# Fitting a nanobody to an acidic surface with exposed leucines

A protein surface that mixes carboxylates with leucines poses two demands at once. A binder must cover the nonpolar atoms while leaving each nearby charge either a partner or access to water. The site here, formed by helices and a connecting loop, belonged to a DUF222 domain-containing protein from Actinomycetes.

Target sequence, possibly one domain of the protein: MDHDPQITFLRARIAEAEQRARACGPVPWVDTVPCAVHVDPAAIRDNKLAYGHLGYVAGTHRGELGDAYRAHIAHFSPKRMLDEINAKRQIIEHCVETIASLDPGEPADRASITDLTVPLRLLALPDADHPDYREEWRL

Starting nanobody: QVQLQESGGGLVQPGGSLRLSCAASGFTSGRYTLRWYRQAPGEEREFVAFIIISTGFTNYADSVKGRFTISRDNGKNTLYLQMNSLKPEDTAVYFCVAMDKKKNKSWGQGTQVTVSS

This is the structural model for those sequences.
Amino acid sequence: MDHDPQITFLRARIAEAEQRARACGPVPWVDTVPCAVHVDPAAIRDNKLAYGHLGYVAGTHRGELGDAYRAHIAHFSPKRMLDEINAKRQIIEHCVETIASLDPGEPADRASITDLTVPLRLLALPDADHPDYREEWRL
Amino acid sequence: QVQLQESGGGLVQPGGSLRLSCAASGFTSGRYTLRWYRQAPGEEREFVAFIIISTGFTNYADSVKGRFTISRDNGKNTLYLQMNSLKPEDTAVYFCVAMDKKKNKSWGQGTQVTVSS
Repeated sequence: MDHDPQITFLRARIAEAEQRARACGPVPWVDTVPCAVHVDPAAIRDNKLAYGHLGYVAGTHRGELGDAYRAHIAHFSPKRMLDEINAKRQIIEHCVETIASLDPGEPADRASITDLTVPLRLLALPDADHPDYREEWRL
Repeated sequence: QVQLQESGGGLVQPGGSLRLSCAASGFTSGRYTLRWYRQAPGEEREFVAFIIISTGFTNYADSVKGRFTISRDNGKNTLYLQMNSLKPEDTAVYFCVAMDKKKNKSWGQGTQVTVSS
């Protein structure tokens, strides 16, 4: 199971996403200042880390489109991404552990193994452009 | 050595309910799947339900879905099969089965369930 190419692929994509998020500091972002995204001030106090310029992350334009960008960027903070990654990891590991406990020689187990691949195939879809992606995983 | 002891079988009228129990010992949590099989007279053994101890994943034979519920008691290594809306076709000896990581099965002695008007 751990040597299955699909599981290897999923774990690699998750590790890459986790590394990117942790490099930013695993903190929430806020959009409370016009045209800017900042680290949540509470996270600065609690972590005792020096974030440059009171935690400035990015600037956005004025106007409706700029406001939409700002809200979107702030929502998908490193903390948010790590929470989503943790949920994805738990789904993958649940499927892997359950499949490892089944017997492909039992007809009822084969049906369950097939059903348990569906969440794995769905989780792989966002990375379908990756060179290691295999088209047989597509639903 | 895995030991399995079934109980809770008996005679019940159609539409009735029974709860089977299987006391299981001699294995570690997460190393076995626990299963119910049944065998009617003159028939082959038939899969009924399983539960994966480590993840709680369950599945059922189509003939019992929505009527039977498999569960376990984590603290006592006891497997249960709640059987509702029983039909004469459910009449069989019910076996508790443990399957290890090498896919070897250990069978209990069985408990008789008879559904008859």

All structures were computed, and every verdict on binding came from a prediction, with nothing measured. Residues were numbered sequentially along each chain, without an antibody numbering scheme.

## Round 1

The binder's threonine 55 was changed to histidine, and methionine 99 to phenylalanine. In CDR2, Thr55 had touched target His94, Glu97 and Thr98, hydrogen bonding to the last; in CDR3, Met99 had rested against target Asp103.

Predicted binding was much weaker. No reliable pose emerged, though the rigid rings may have crowded the interface.

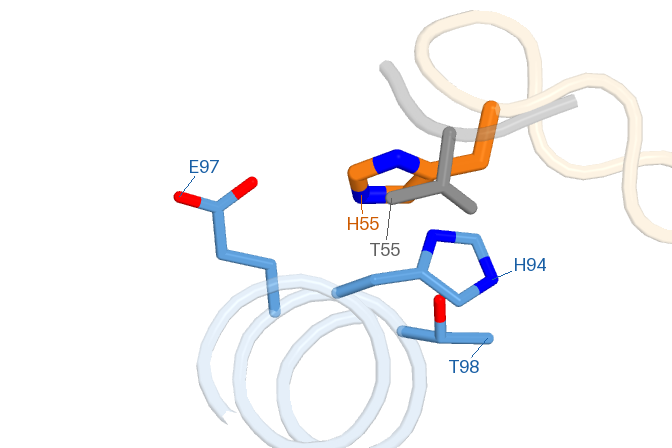
Threonine 55 to histidine near target His94, Glu97 and Thr98, with the old side chain gray, the new one orange and target residues blue. The close-ups each come from a single predicted structure, whose polar contacts are dashed; the text follows the consensus of the predictions, so the two can differ.

## Round 2

Again from the starting design, arginine 35 went to threonine and methionine 99 to glycine. Arg35, in CDR1, had formed a salt bridge with target Asp109, while Met99 had touched target Asp103.

A large predicted loss followed, and the binder's placement was uncertain. Shortening both side chains plausibly sacrificed charge pairing and packing together.

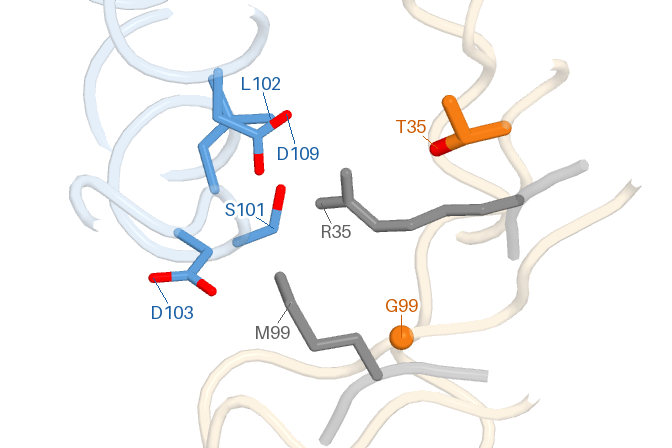
Methionine 99 to glycine and arginine 35 to threonine, near target Asp103 and Asp109.

## Round 3

The swaps were threonine 33 to arginine in CDR1, with phenylalanine 57 to leucine and asparagine 59 to aspartate in CDR2. Thr33 had touched target Ser101, Phe57 had covered target Thr98, Ser112 and Leu116, and Asn59 had hydrogen bonded to that serine.

Predicted binding fell sharply. Without a trustworthy pose, the cause remained open, although leucine offered less packing surface than the ring.

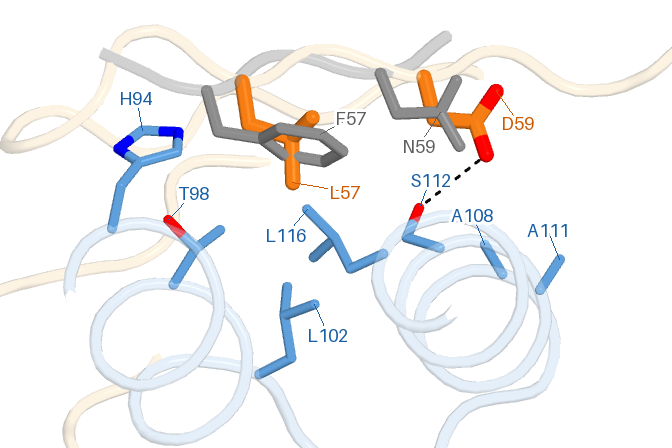
Phenylalanine 57 to leucine and asparagine 59 to aspartate, near target Thr98, Ser112 and Leu116.

## Round 4

Arginine 35 was changed to lysine, and isoleucine 52 to leucine. Arg35 had paired with target Asp109; Ile52, in CDR2, had nestled against target Thr98, Ser101 and Leu102.

The predicted loss was large, leaving no dependable geometry. Charge and hydrophobicity were conserved, so reach or shape probably mattered at one or both positions.

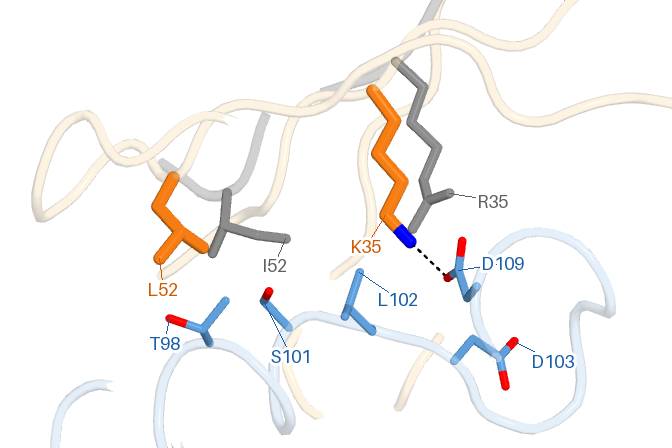
Isoleucine 52 to leucine and arginine 35 to lysine, beside target Leu102 and Asp109.

## Round 5

CDR2 received three swaps: phenylalanine 50 to tyrosine, serine 54 to arginine and threonine 55 to serine. Phe50 had contacted target Leu102, while Ser54 and Thr55 had hydrogen bonded to target Glu97 and Thr98, respectively.

Predicted binding was weaker, and the new contacts were unresolved. Burying the tyrosine hydroxyl or losing the threonine methyl could have contributed.

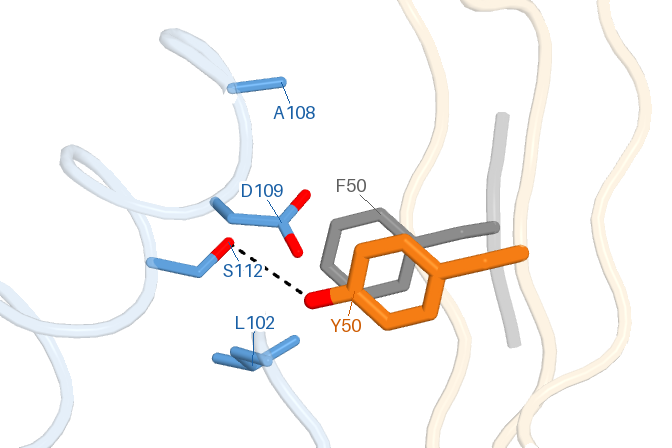
Phenylalanine 50 to tyrosine, with target Leu102, Ala108, Asp109 and Ser112.

## Round 6

This round took arginine 35 to lysine, threonine 55 to asparagine and CDR3's lysine 105 to alanine. Arg35 and Lys105 had made salt bridges to target Asp109 and Glu106, and Thr55 had bonded to target Thr98.

The result was a large predicted loss. No pose was convincing, so disruption of these polar links was only a possible explanation.

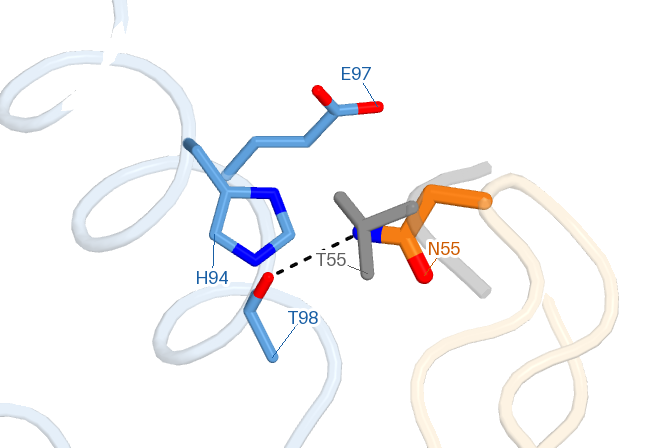
Threonine 55 to asparagine, beside target His94, Glu97 and Thr98.

## Round 7

Threonine 33 went to glutamine, threonine 55 to valine and phenylalanine 57 to valine. The first had touched target Ser101, and the other two had shared target Thr98.

Binding was predicted to be far weaker, with no settled arrangement. Valine could supply neither threonine's hydroxyl nor phenylalanine's broad face, and either absence may have hurt.

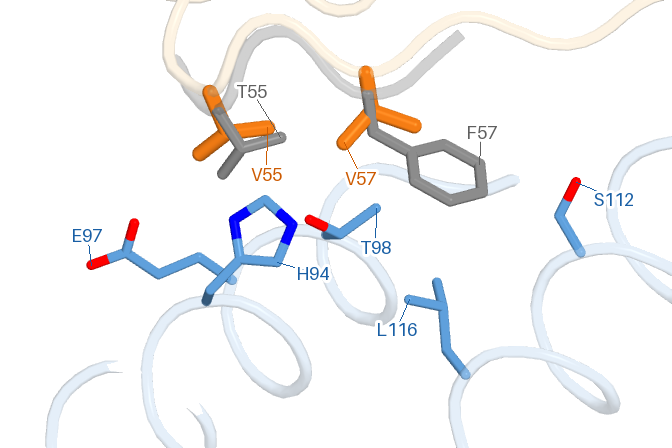
Threonine 55 and phenylalanine 57 each to valine, near target Thr98, Ser112 and Leu116.

## Round 8

The swaps were arginine 35 to leucine and isoleucine 52 to valine. Arg35 had paired with target Asp109, and Ile52 had lain against target Thr98, Ser101 and Leu102.

Predicted binding dropped steeply, and the complex could not be modelled reliably. Every Arg35 replacement had now accompanied a loss, suggesting that its salt bridge mattered.

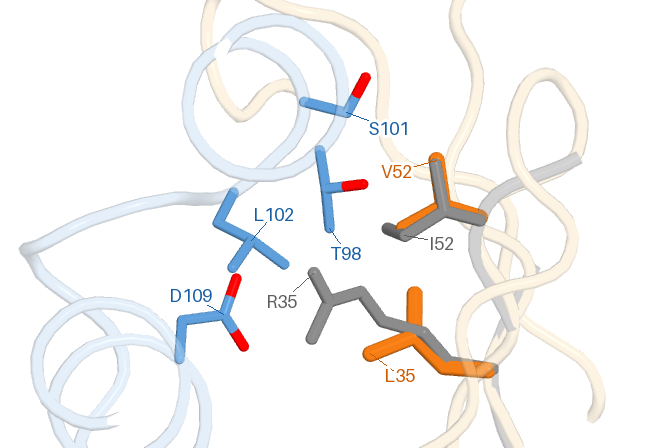
Isoleucine 52 to valine and arginine 35 to leucine, overlaid on the earlier design's pose near target Leu102 and Asp109.

## Round 9

Phenylalanine 50 was changed to tyrosine, threonine 55 to leucine and phenylalanine 57 to arginine. Together they had covered a target patch including Thr98, Leu102 and Leu116.

A large predicted loss resulted. The pose was doubtful, but placing a charge near Leu116 may have been costly.

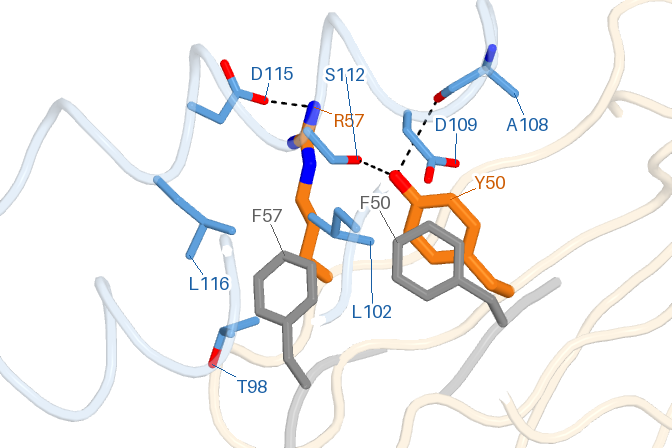
Phenylalanine 50 to tyrosine and phenylalanine 57 to arginine, with target Leu102, Ser112 and Leu116.

## Round 10

Next came phenylalanine 50 to isoleucine and threonine 55 to proline. Their target partners had included Leu102 and Thr98, respectively.

Predicted binding was much weaker, and no clear pose formed. Proline lacked both a hydroxyl and a backbone NH, and may have disturbed CDR2.

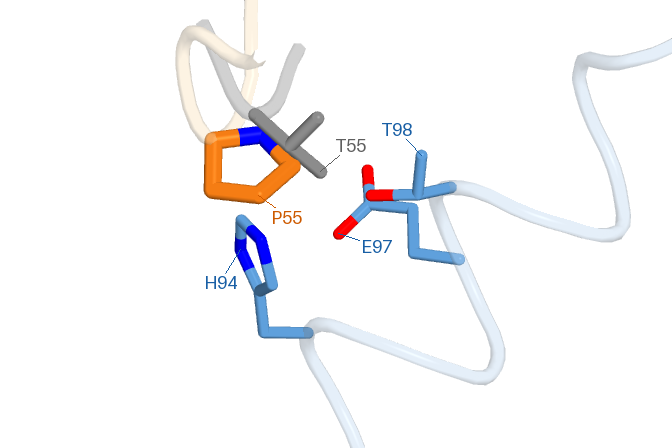
Threonine 55 to proline, overlaid on the earlier design's pose beside target His94, Glu97 and Thr98.

## Round 11

Serine 54 went to histidine and lysine 105 to glutamate. Ser54 had hydrogen bonded to target Glu97, and Lys105 had paired with target Glu106.

This gave a predicted loss. His54 touched Glu97 and hydrogen bonded to target Ser101, but Glu105 found no lasting partner, perhaps repelled by Glu106. Binder Thr55 and Met99 also lost contact with target His94 and Asp103, respectively.

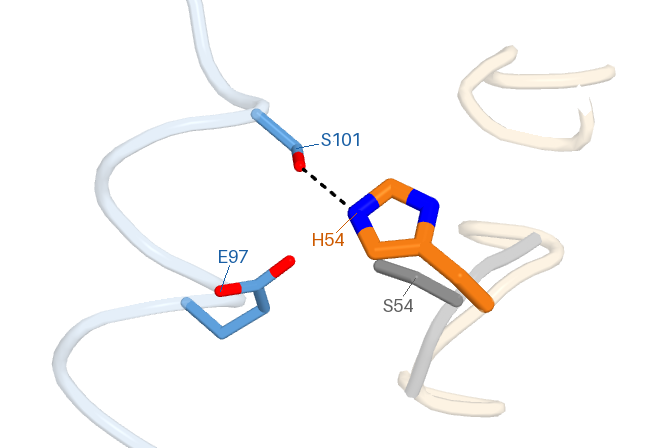
Serine 54 to histidine, with target Glu97 and Ser101.

## Round 12

The swaps were phenylalanine 50 to tyrosine and serine 54 to proline. The old side chains had met target Leu102 and Glu97, respectively.

Predicted binding weakened, with no firm pose to explain it. Tyr50 had repeatedly appeared in losses, hinting at an unwelcome hydroxyl, but was never tested alone.

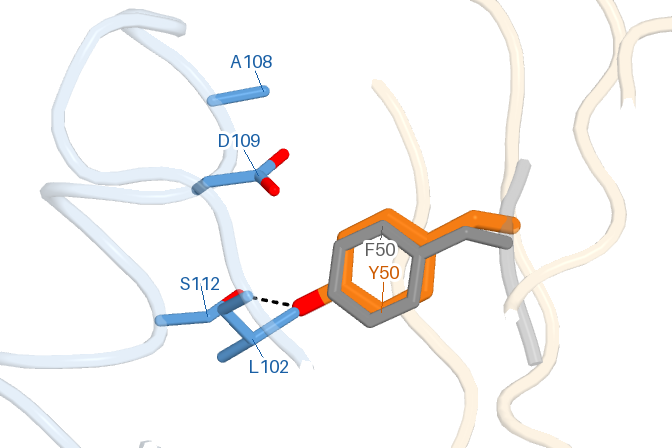
Phenylalanine 50 to tyrosine, near target Leu102, Asp109 and Ser112.

## Round 13

Asparagine 59 and CDR3's lysine 103 were each changed to proline. Asn59 had hydrogen bonded to target Ser112. Lys103 had bonded to the target backbone at Ala100 and Leu102 and leaned on target Asp103.

Predicted binding was weaker, so the start remained the best design so far. Pro59 only grazed Ser112, and Pro103 scarcely reached Asp103. The missing hydrogen bonds were a likely cause.

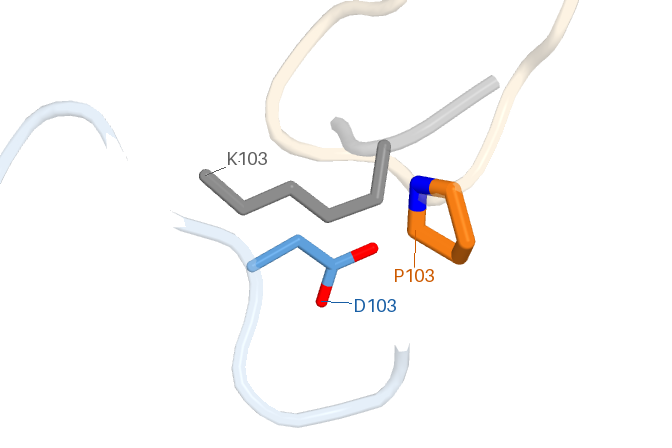
Lysine 103 to proline beside target Asp103, with the old binder overlaid on the new pose.

## Round 14

Glycine 30 went to serine, serine 54 to lysine and phenylalanine 57 to tyrosine. Gly30, in CDR1, had made no persistent contact. Ser54 had bonded to target Glu97, and Phe57 had covered target Thr98, Ser112 and Leu116.

Predicted binding was stronger, and all three swaps were carried forward. Lys54 formed a salt bridge with Glu97, while Tyr57 kept the ring's packing and added a hydrogen bond to Ser112. Ser30 still had no regular partner, making the other two the likelier contributors, though neither was isolated.

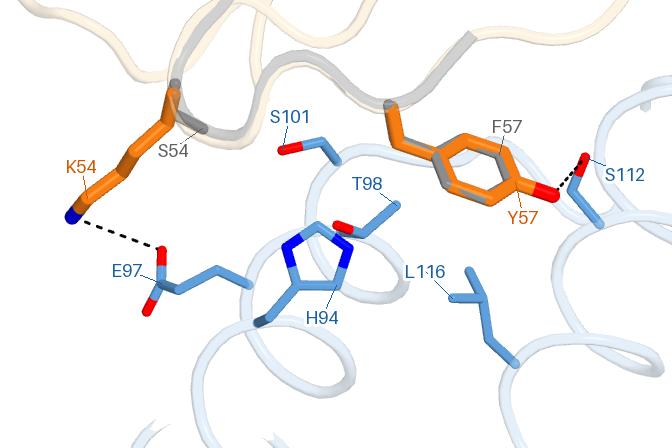
Phenylalanine 57 to tyrosine and serine 54 to lysine, with target Glu97, Thr98, Ser112 and Leu116.

## Round 15

On this new design, lysine 54 went to histidine, threonine 55 to proline and lysine 105 to tyrosine. The lysines had paired with target Glu97 and Glu106, and Thr55 had bonded to target Thr98.

The combination brought a predicted loss and was dropped. His54 merely brushed Glu97, Pro55 packed without a hydrogen bond, and Tyr105 bonded to target Asp103. The polar links lost from CDR2 probably outweighed the new contacts.

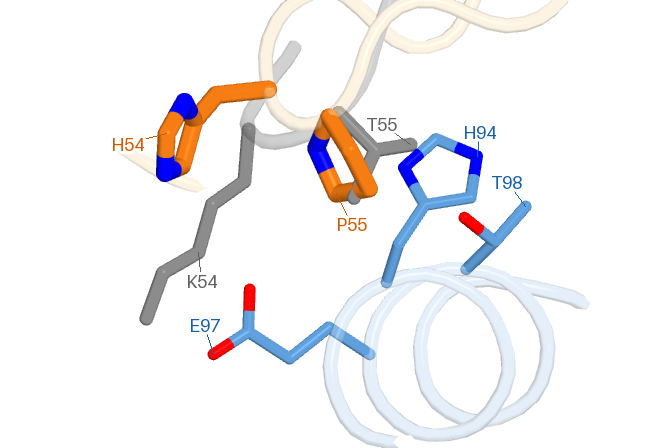
Threonine 55 to proline and lysine 54 to histidine, near target His94, Glu97 and Thr98.

## Round 16

The swaps were phenylalanine 50 to arginine, threonine 55 to histidine and lysine 103 to arginine. On the target, Phe50 had touched Leu102 and Asp109, Thr55 had touched Glu97 and Thr98, and Lys103 had bonded to the Ala100 and Leu102 backbone.

Predicted binding was weaker than for the best design so far. Arg50 paired with Asp109 and bonded to target Ser112, while binder Tyr57 lost its hold on that serine. His55 retained the Thr98 bond, but Arg103 lost the one to Ala100. New polar contacts seemed to come at the expense of existing ones.

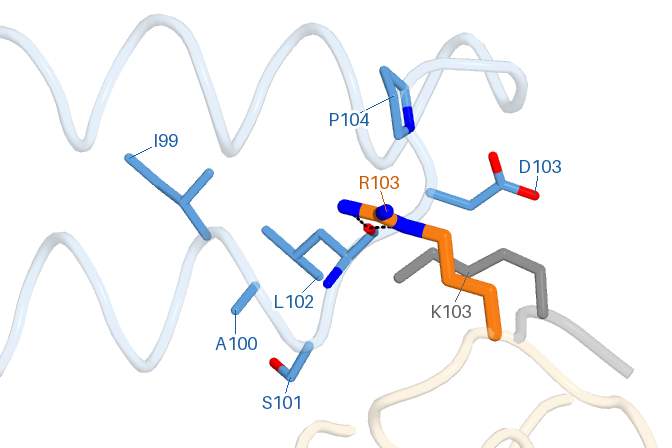
Lysine 103 to arginine, with target Ala100, Leu102, Asp103 and Pro104.

## Round 17

Starting again from round 14's design, isoleucine 52 went to valine and lysine 105 to phenylalanine. Ile52 had touched target Ser101 and Leu102, and Lys105 had paired with target Glu106.

A predicted gain followed, and both swaps were kept. Val52 reached target Thr98 as well, and Phe105 lay against Glu106, which lost its salt bridge and its hydrogen bond to binder Tyr37. Elsewhere, binder Arg31 gained a salt bridge to target Glu97, and binder Met99 reached Leu102. The interface may have settled differently, through either swap. Valine's acceptability here also pointed toward the Arg35 swap as the problem in round 8.

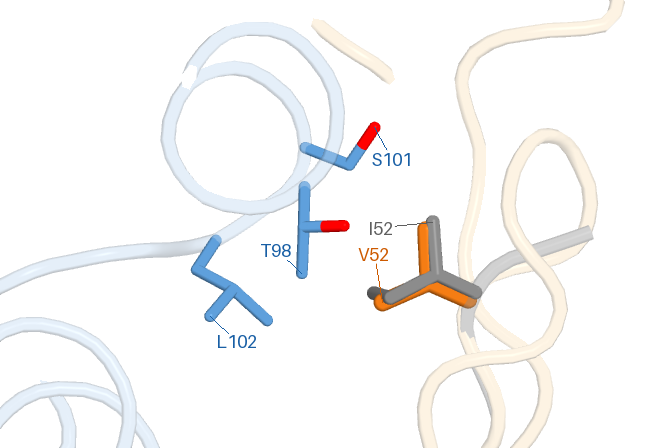
Isoleucine 52 to valine, beside target Thr98, Ser101 and Leu102.

## What the predictions favored

The best design overall came from round 17 and carried Ser30, Val52, Lys54, Tyr57 and Phe105. Its interface was confidently modelled, and its predicted binding was far stronger than the start's.

Final nanobody: QVQLQESGGGLVQPGGSLRLSCAASGFTSSRYTLRWYRQAPGEEREFVAFIVIKTGYTNYADSVKGRFTISRDNGKNTLYLQMNSLKPEDTAVYFCVAMDKKKNFSWGQGTQVTVSS

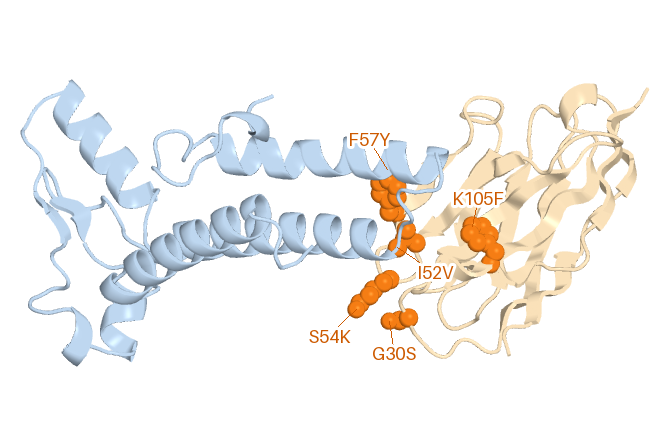
The final complex, with the target pale blue, the binder pale orange and side chains differing from the start as orange spheres.

The predictions favored positive partners for the target's Glu97 and Asp109: binder Arg31 and Lys54 for the former, and Arg35 for the latter. Over target Leu102 they favored nonpolar packing by Phe50, Val52 and Met99. Hydrogen bonds completed the fit, from Thr55 to target Thr98, Tyr57 and Asn59 to target Ser112, and Lys103 to the target backbone. Target Glu106 did not require a countercharge, since Phe105 served beside it.

Because swaps always came in groups, the warnings were tentative. The predictions disfavored replacing binder Arg35, even with lysine, altering Phe50 or Thr55, removing the ring at 57, placing an acid at 105, or putting proline at contact positions.